# Notes on a Two-Helix Grip Around a Nudix Hydrolase Helix

## The covered surface

The binder covers one exposed helix near the end of the target's chain, the long loop leading into it, and parts of two other loops beside it. The surface is mixed: greasy side chains on the helix and loops, with acidic, basic and polar groups among them. The target is a bacterial Nudix hydrolase domain-containing protein, and the sequence used may be one domain of it. Nudix hydrolases typically cleave nucleoside diphosphates linked to another chemical group.

A structure prediction model generates every complex and every binding outcome described here; none is measured.

Target: MSFCYKYPRPAVTVDALVFSTDKKVLLIKRKNPPFEGLWALPGGFLNIDETLESAVARELFEETGIKNIDLKQFKTFGDINRDPRHRTLTVTFIGIINNSNDYLPTANDDASESNWFDFEDLPNLAFDHSKIIMEAILKIRI

Starting minibinder: RSRANMSRYERLFRLAMRLHRRALRNPLQPALARELMPFVEEVAPRGDPSLVREAAEERRRSQ

A model of the two together, with the target as the first chain:
């Protein structure tokens, strides 16, 4: 199904920024362009019939198999060129868990790999996700 | 300022510097380095005074 709009509109995505108290961040390896092969926060486009909260929980589960994490809205990132595909806003949610070993991610259809990374030794990241992670670390004092 | 906080801000400074340097080399995200430099500069004065000089050098080198 496609939609036609009278006025141009940005796309909206959600991203799950899941930290652990053992200083790791949950990432997925992108399967498709743009940034194929780079790591990114779990996330994706908001479906028209779901809430932001439902979307971020769904995307996290679909891409990593992880569920039952308390996700709280942190910040919307809307820099004009953050997504090379088109104008995209992302609503980022933060979840904090106690031990990354209790949450073992499993990659699925939309990601080729998912894993925990020490946030002081991050891999190459897609989009503006390095900025998102850096800002969150400074604000939530992990 | 506690010893734990000094160590934390030194580690955050090194993280911000690595991310900034990676962004400088990423042709798909030409503005990202400029967006990361403020984090380098924000963290530097919270750590060892030498980090402020390093941040200034990094800004000059990346212009």
């Amino acid at each position: 199904m496609s939609f036609c709009y009278k006025y141009p509109r940005p796309a909206v995505t959600v991203d799950a920024l899941v930290f652990s108290t053992d200083k790791k961040v949950l990432l997925i390896k992108r399967k498709n362009p743009p940034f194929e092969g780079l790591w990114a926060l779990p996330g994706g486009f908001l479906n028209i019939d779901e809430t932001l909260e439902s979307a971020v929980a769904r995307e996290l589960f679909e891409e990593t198999g992880i569920k039952n994490i308390d996700l709280k809205q942190f910040k919307t990132f809307g820099d004009i060129n953050r997504d090379p595909r088109h104008r995209t806003l992302t609503v980022t949610f933060i979840g904090i868990i106690n031990n990354s070993n209790d949450y073992l991610p499993t990659a699925n259809d939309d990601a080729s790999e998912s894993n925990w990374f020490d946030f002081e030794d991050l891999p190459n990241l897609a989009f503006d996700h390095s900025k998102i992670i850096m800002e969150a670390i400074l604000k939530i004092r992990i | 300022r506690s010893r734990a906080n000094m160590s934390r801000y030194e580690r955050l400074f090194r993280l911000a510097m690595r991310l900034h340097r990676r962004a400088l080399r990423n042709p798909l995200q030409p503005a990202l380095a400029r967006e990361l430099m403020p984090f380098v500069e924000e963290v530097a004065p919270r750590g060892d005074p030498s980090l402020v000089r390093e941040a200034a050098e990094e800004r000059r080198r990346s212009q």

In the starting model, two binder helices do most of the work. Helix 1 lays Leu12, Leu15, Ala16 and Leu19 along the target's helix, around Met134. Its Arg11 pairs with the target's Glu120, while Arg18 and Arg22 hydrogen-bond to the backbone of the target's loop. Helix 2 adds Leu32, Glu35, Leu36, Phe39 and Val43, which run from the target's Asp128 past Lys131 to Leu138. Between the helices, binder Leu28 and Gln29 rest against the target's Phe35. This design is the first current lead.

## The two helices against Met134 and Lys131

The first variant changes leucine 12 to proline. Leu12 sits in helix 1 of the binder and touches the target's Met134 and Ile137. Leucine 12 to proline, against this target: strongly unfavorable, by prediction. Pro12 keeps only faint contact with Met134 and Leu138, and the neighboring Arg11 loses its packing against Glu120. Proline fits poorly inside a helix, which is a likely reason. The starting design remains the lead.

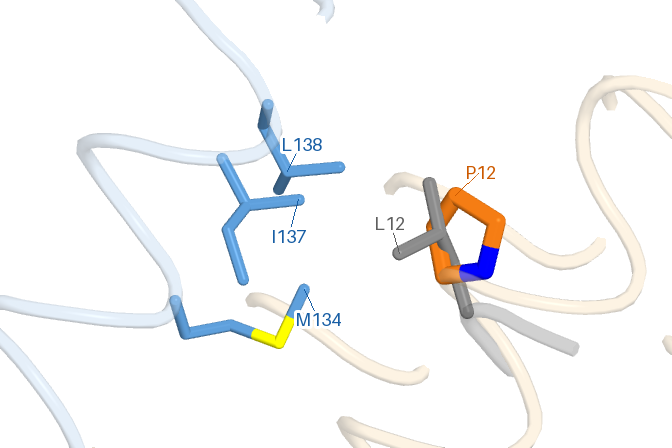
Leucine 12 to proline near the target's Met134, Ile137 and Leu138, with the old side chain in gray, the new one in orange and the target's residues in blue. In every panel, a dashed line is a polar contact in that particular model; the description keeps to bonds found in a majority of the models.

Next is leucine 32 to tyrosine. Leu32 lies at the start of helix 2 and rests on the target's Asp128. Assessed for binding to the target, this variant is predicted to bind less strongly than the current lead. Tyr32 turns to the target's Asn81 and Arg82, touching both and hydrogen-bonding to their backbone, but the contact with Asp128 is gone. The new bonds evidently do not pay for the change; the ring's larger size may be the problem. The lead is unchanged.

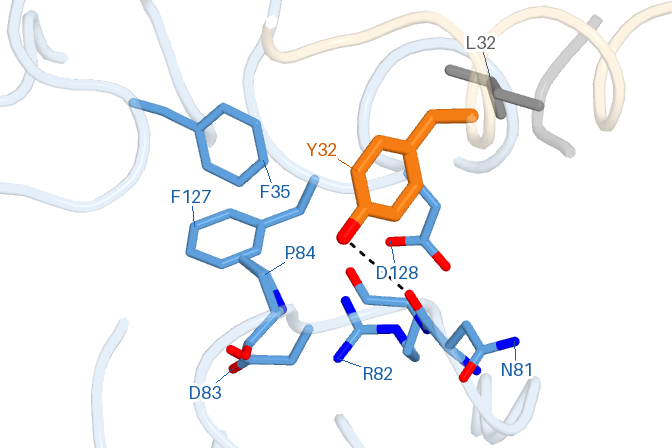
Leucine 32 to tyrosine, drawn with target residues including Asn81, Arg82 and Asp128.

Two swaps come together in helix 2: leucine 36 to arginine and phenylalanine 39 to alanine. Leu36 lies on the target's Lys131; Phe39 spreads over Lys131, Met134, Glu135 and Leu138. In the event of this double swap, affinity for the target is expected to decrease, and by a large margin. The model cannot place the variant reliably, so there are no new contacts to read. Cutting a broad aromatic side chain down to alanine probably costs greasy contact, but the share owed to each swap is unknown. The lead stays put.

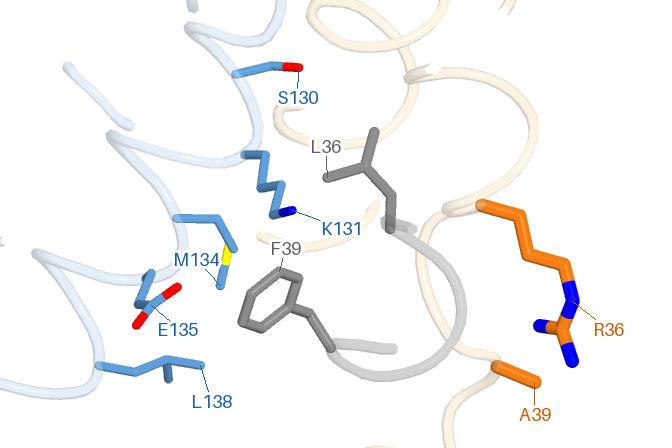
Leucine 36 to arginine and phenylalanine 39 to alanine, laid onto the earlier design's pose beside the target's Lys131, Met134 and Leu138.

Another pair spans both helices: arginine 22 to glutamine and phenylalanine 39 to asparagine. Arg22, near the end of helix 1, hydrogen-bonds to the backbone of the target's Leu122 and Pro123. Phe39 has the same four target neighbors as before. Modelled binding by this variant trails that of the current lead by a wide margin. Gln22 keeps the bond at Leu122 but not the one at Pro123, and Asn39 reaches only Met134 and Leu138. A small polar side chain is probably a poor substitute for phenylalanine on this greasy patch, though the pair leaves the blame shared. The starting design still leads.

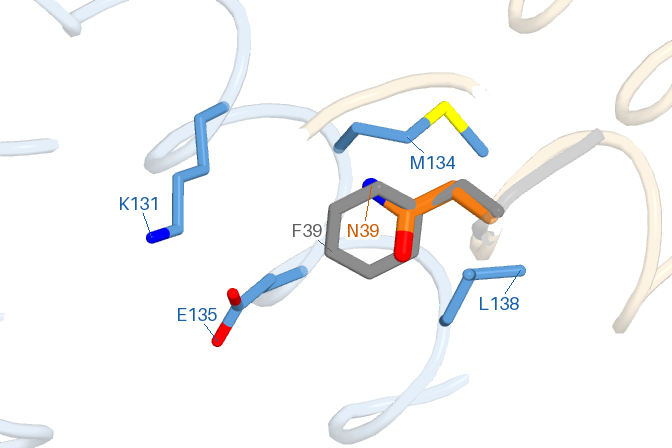
Phenylalanine 39 to asparagine near the target's Lys131, Met134, Glu135 and Leu138.

## Helix 1 beside the loop, and the start of helix 2

Alanine 16 to isoleucine alters the smallest contact residue in helix 1, one that sits directly against the target's Met134. Basically, the swap pushes predicted binding downward. Ile16 still meets Met134, but binder Leu19 loses its own contact with that methionine. The added bulk may crowd a place where alanine fits closely. The lead does not change.

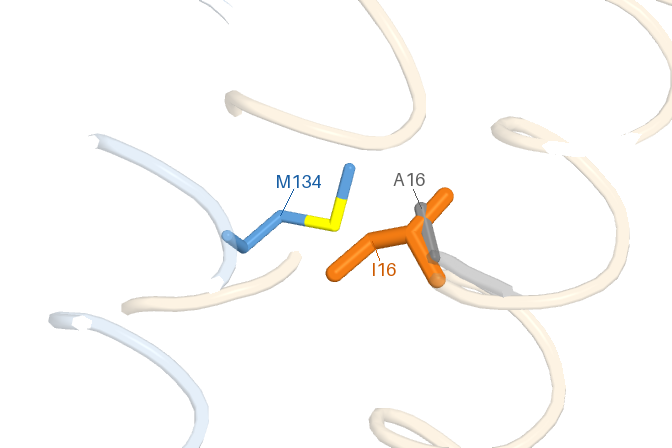
Alanine 16 to isoleucine at the target's Met134.

The next variant joins arginine 22 to lysine with glutamate 42 to proline. Arg22 holds the backbone of the target's Leu122 and Pro123, as above; Glu42, late in helix 2, only grazes Leu138. Predicted affinity for this variant goes down, and far down. No dependable placement comes out of the model, so the contacts explain nothing directly. Proline's habit of disrupting helices is a plausible cause, but the lysine arrives with it and cannot be cleared. The lead is kept.

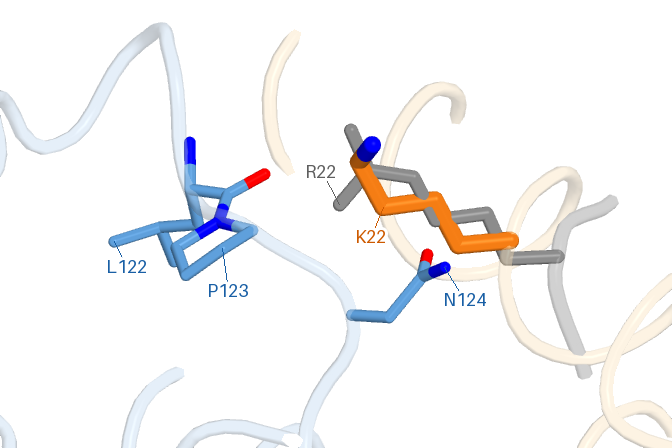
Arginine 22 to lysine near the target's Leu122, Pro123 and Asn124.

Position 22 is then tested alone, arginine to tyrosine, starting from the same backbone hydrogen bonds to Leu122 and Pro123. Arginine 22 to tyrosine, against this target: unfavorable, the model predicts. Tyr22 lies against the target's Asn124 and makes neither of the old bonds. Around it, binder Leu15 and Ala16 lose their contacts with Met134, while Arg8 gains a salt bridge with Glu120. A bulky ring may simply suit this spot badly. The starting design remains the lead.

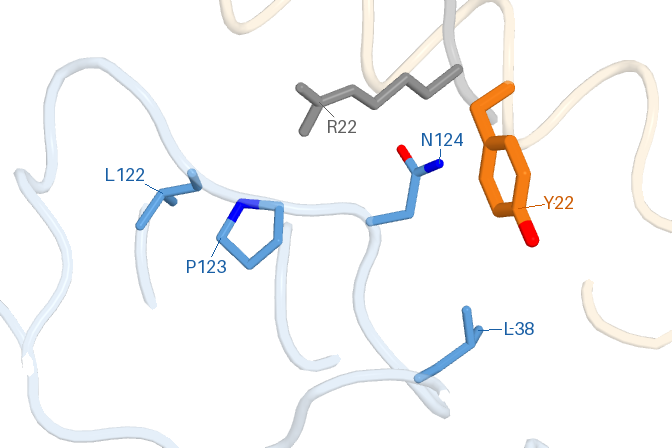
Arginine 22 to tyrosine, drawn with the target's Leu38, Leu122, Pro123 and Asn124.

Leucine 32 to phenylalanine returns to the start of helix 2, where leucine rests on the target's Asp128. Assessed for binding to the target, the variant is predicted to bind much less strongly than the current lead. Phe32 settles on the target's Asn81, Arg82 and Phe127, and binder Gln29 gives up both its contact with Phe35 and its hydrogen bond to the backbone of Phe127. As with tyrosine here, an aromatic ring is probably too large for leucine's place. The lead is the same.

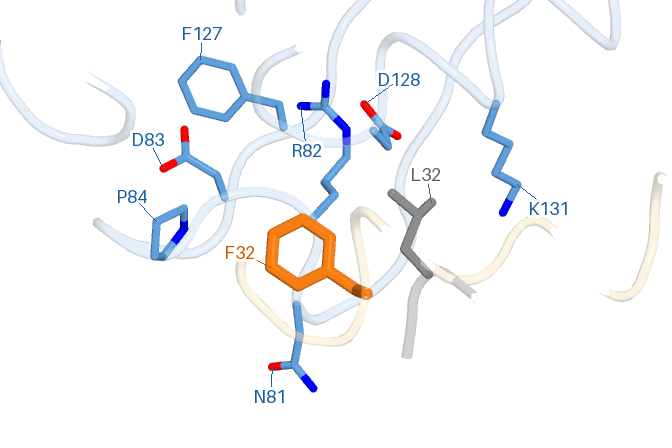
Leucine 32 to phenylalanine, drawn with target residues including Asn81, Arg82, Phe127 and Asp128.

## Along helix 2, from Asp79 to Leu138

Here glutamate 35 to serine is paired with valine 43 to leucine. Glu35 forms a salt bridge with the target's Lys131 but also sits close to Asp79, which carries the same negative charge. Val43 touches the target's Leu138. In the event of this double swap, affinity for the target will probably increase, according to the model. Ser35 still lies against Lys131, without the salt bridge, and Leu43 still meets Leu138. Relief of the repulsion near Asp79 may help, as may leucine's larger greasy surface; the pair cannot say which matters. Both swaps carry forward, and this variant becomes the current lead.

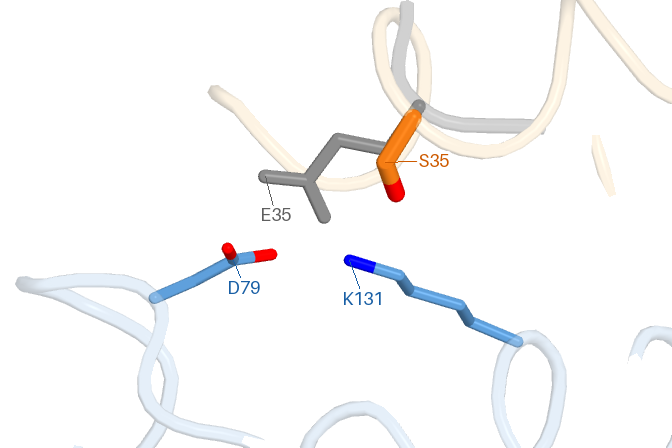
Glutamate 35 to serine near the target's Asp79 and Lys131.

Serine 50 to tyrosine is made on the new lead, in helix 3, where the serine has no lasting contact with the target. Modelled binding by this variant resembles that of the current lead. Tyr50 finds no lasting contact either, and the one gain lies elsewhere, a hydrogen bond from binder Gln29 to the backbone of Leu125. A position this far from the target probably has little direct say. The swap is not carried forward.

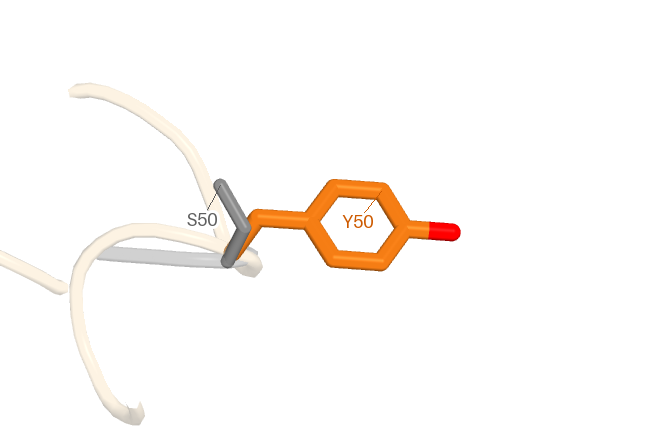
Serine 50 to tyrosine, with no target residue close enough to be drawn.

Arginine 18 to tyrosine and leucine 36 to tyrosine come as a pair. Arg18, in helix 1, hydrogen-bonds to the backbone of the target's Glu120; Leu36, in helix 2, covers Lys131. Basically, the double swap pushes predicted binding sharply downward. The model again fails to settle on a placement, so no contacts are available to explain the drop or divide it between the two positions. The lead with Ser35 and Leu43 stands.

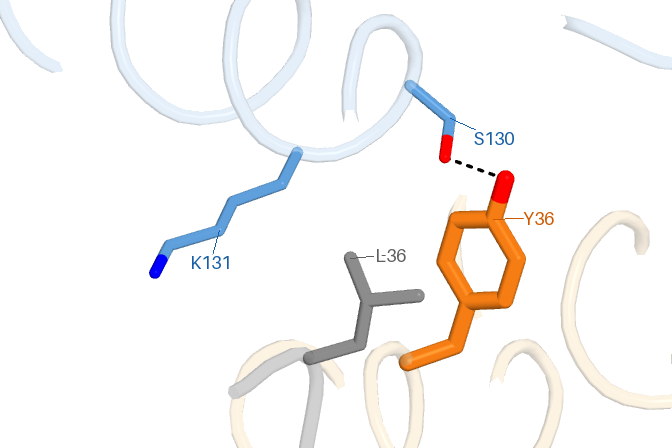
Leucine 36 to tyrosine near the target's Ser130 and Lys131.

## The middle of helix 1, around Met134 and Ser130

Leucine 15 to histidine falls at the center of helix 1's contact face, where the leucine touches the target's Glu120, Leu122 and Met134. Predicted affinity for the variant goes down by a large amount. His15 gains hydrogen bonds to the backbone of Glu120 and Leu122 and also touches Asp121, yet it no longer reaches Met134. Losing a greasy partner for that methionine is the likely cost. The lead is unchanged.

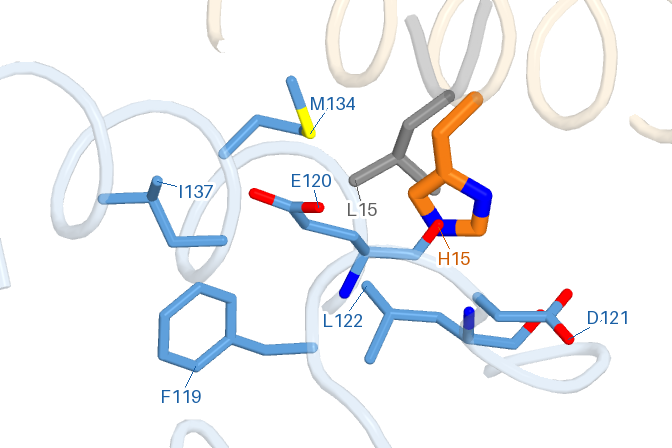
Leucine 15 to histidine, drawn with target residues including Glu120, Leu122 and Met134.

Leucine 19 to glutamine lies one helical turn further along. Leu19 touches the target's Ser130 and Met134. Leucine 19 to glutamine, against this target: favorable, by prediction. Gln19 keeps the same two neighbors. Nearby, binder Tyr9 and Leu12 now reach Leu138, although Arg22 loses a hydrogen bond to Asn124. Glutamine is close to leucine in size but polar, which may suit Ser130 better. The swap carries forward, so the current lead now has Gln19, Ser35 and Leu43.

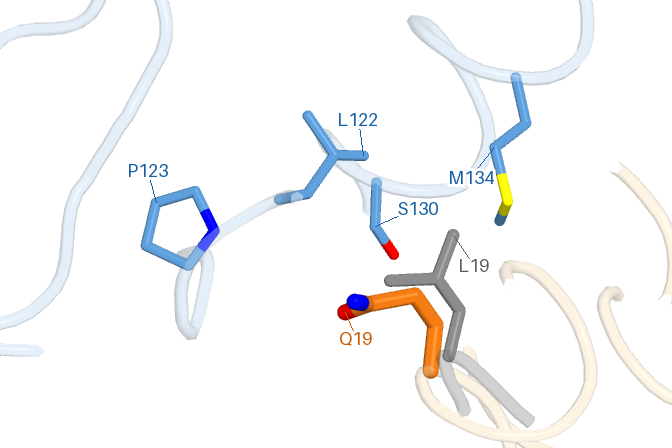
Leucine 19 to glutamine near the target's Leu122, Pro123, Ser130 and Met134.

Two of those positions change at once in the next variant: glutamine 19 to tyrosine and serine 35 to tyrosine. Gln19 touches the target's Ser130 and Met134, while Ser35 makes only slight contact with Asp79 and Lys131. Assessed for binding to the target, the variant is predicted to bind far less strongly than the current lead. The whole binder shifts. Tyr19 hydrogen-bonds to the backbone of Phe119, Asp121 and Leu122 and still touches Met134, and Tyr35 lies on Lys131. Two bulky rings may not fit the earlier arrangement, but which one moves the binder is unclear. The lead is retained.

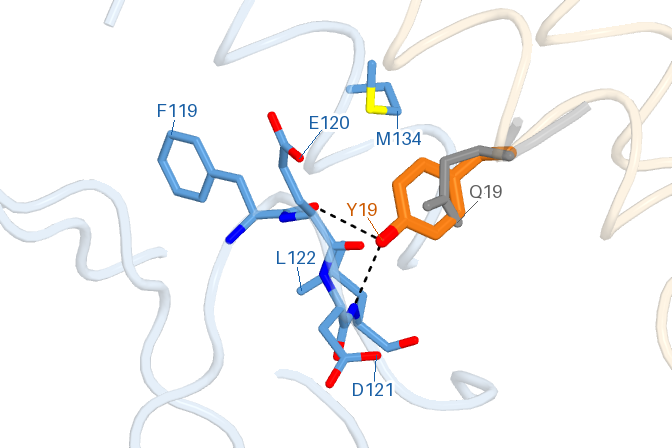
Glutamine 19 to tyrosine near the target's Phe119, Asp121, Leu122 and Met134, with the old binder laid onto the new pose.

Another pair follows: arginine 18 to leucine and leucine 43 to glutamate. Arg18 hydrogen-bonds to the backbone of the target's Glu120, and Leu43 covers Leu138. In the event of this double swap, affinity for the target is expected to decrease strongly. Leu18 finds no lasting contact, and Glu43 just brushes Leu138. A charged side chain is a poor match for that leucine, and leucine cannot replace arginine's hydrogen bond; either loss could contribute. The lead remains as it was.

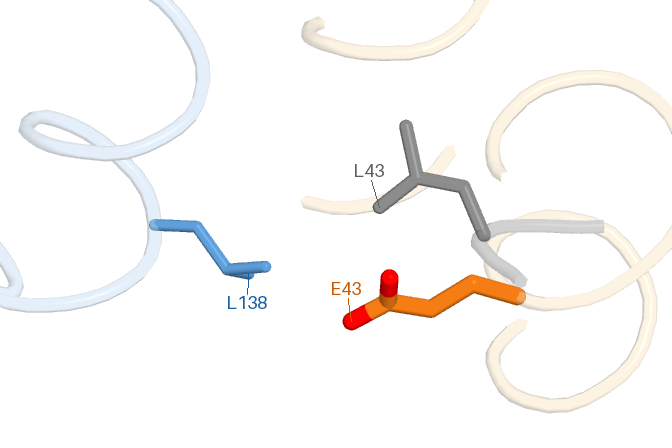
Leucine 43 to glutamate at the target's Leu138.

## The linking loop and the helix ends

In the loop between the binder's helices, asparagine 26 becomes aspartate and glutamine 29 becomes asparagine. Asn26 lightly meets the target's Phe35 and Leu38. Gln29 lies on Phe35 and hydrogen-bonds to the backbone of Leu125 and Phe127. Modelled binding by the variant trails that of the current lead. Asp26 keeps a light touch on Phe35, while Asn29 moves to Asn81 and loses all of glutamine's listed contacts. Asparagine's shorter side chain may explain that loss, though the aspartate comes with it. Neither swap is kept.

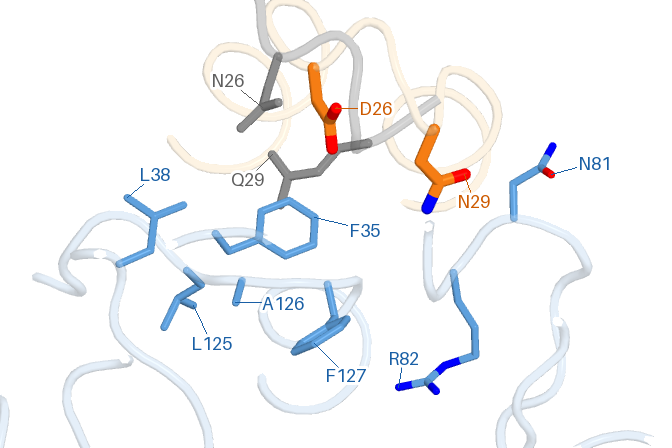
Asparagine 26 to aspartate and glutamine 29 to asparagine, drawn with target residues including Phe35, Asn81, Leu125 and Phe127.

Leucine 12 to phenylalanine is combined with alanine 31 to glycine. Leu12 now touches the target's Met134 and Leu138, and Ala31, at the start of helix 2, touches Asn81. Basically, the double swap pushes predicted binding downward. Phe12 contacts Phe119, Glu120 and Ile137 instead, Gly31 has no lasting contact, and binder Pro30 takes up Asn81. Phenylalanine's extra size may displace it from leucine's place, but glycine's share stays unknown. The lead is unchanged.

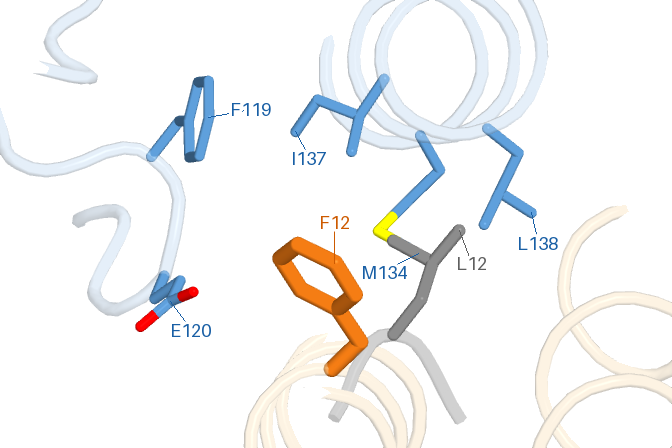
Leucine 12 to phenylalanine near the target's Phe119, Glu120, Met134, Ile137 and Leu138.

Arginine 22 to serine revisits the end of helix 1. In the current lead, Arg22 touches the target's Asn124 and hydrogen-bonds to the backbone of Leu122 and Pro123. Predicted affinity for the variant stays about the same. Ser22 hydrogen-bonds to Asn124, and binder Gln19 gains a hydrogen bond to Ser130. A small polar side chain is apparently enough here, so arginine's backbone bonds do not look essential. Arginine stays in the lead.

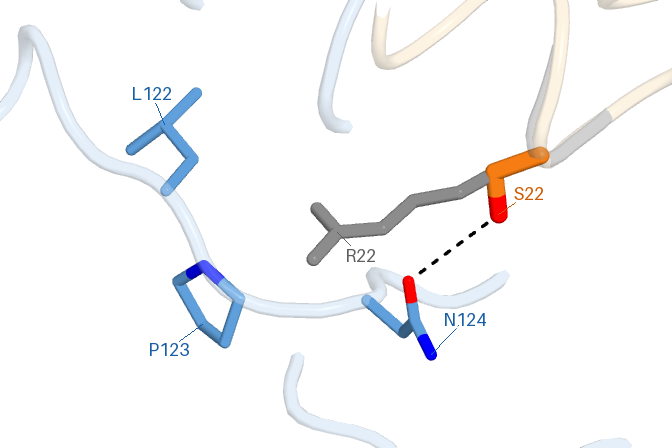
Arginine 22 to serine near the target's Leu122, Pro123 and Asn124.

Glutamate 42 to serine sits late in helix 2, where the glutamate has no lasting contact with the target in the current lead. Glutamate 42 to serine, against this target: no real effect, by prediction. Ser42 makes no lasting contact either, though binder Phe39 loses its touch on Lys131. The side chain at 42 probably matters little to the interface. The swap is not carried forward.

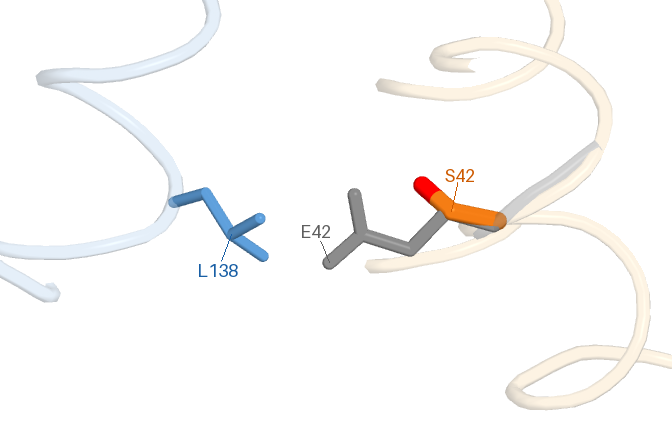
Glutamate 42 to serine near the target's Leu138.

## The whole interface

The best design overall is the variant that brought in glutamine 19, built on serine 35 and leucine 43. It is predicted to bind far more strongly than the starting design, and the model places its interface with confidence.

Final design: RSRANMSRYERLFRLAMRQHRRALRNPLQPALARSLMPFVEELAPRGDPSLVREAAEERRRSQ

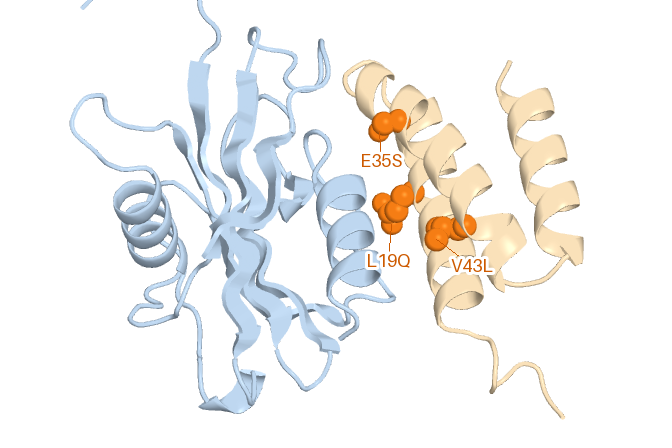
The whole final complex, with the target in pale blue, the binder in pale orange and the side chains that differ from the start as orange spheres.

## What this target wants from a binder

The predictions favor a greasy, closely fitted face on helix 1. Leucine suits positions 12 and 15, near the target's Met134, and a small alanine suits 16. Proline at 12, histidine at 15 and isoleucine at 16 each lower predicted binding on their own. Position 19 does better with glutamine than with leucine beside Ser130 and Met134.

At the loop, arginine 18 looks useful for its hydrogen bond to Glu120's backbone, but both of its replacements came with other swaps. Position 22 accepts arginine or serine, while tyrosine there is predicted to hurt.

On helix 2, leucine at 32 is favored over either aromatic ring tried. Leucine 36 and phenylalanine 39 appear to anchor the stretch from Lys131 to Leu138, though every swap at them was paired. Serine 35 and leucine 43 are favored together, with their separate shares unknown. The losses with glutamate 43 and with asparagine 29 hint at keeping a greasy side chain at 43 and glutamine at 29, again without isolating either.

Positions 42 and 50 have little contact and tolerate the single swaps tried. Overall, the predictions favor avoiding added bulk where the fit is close, polar replacements against Met134, and proline within the contacting helix 1.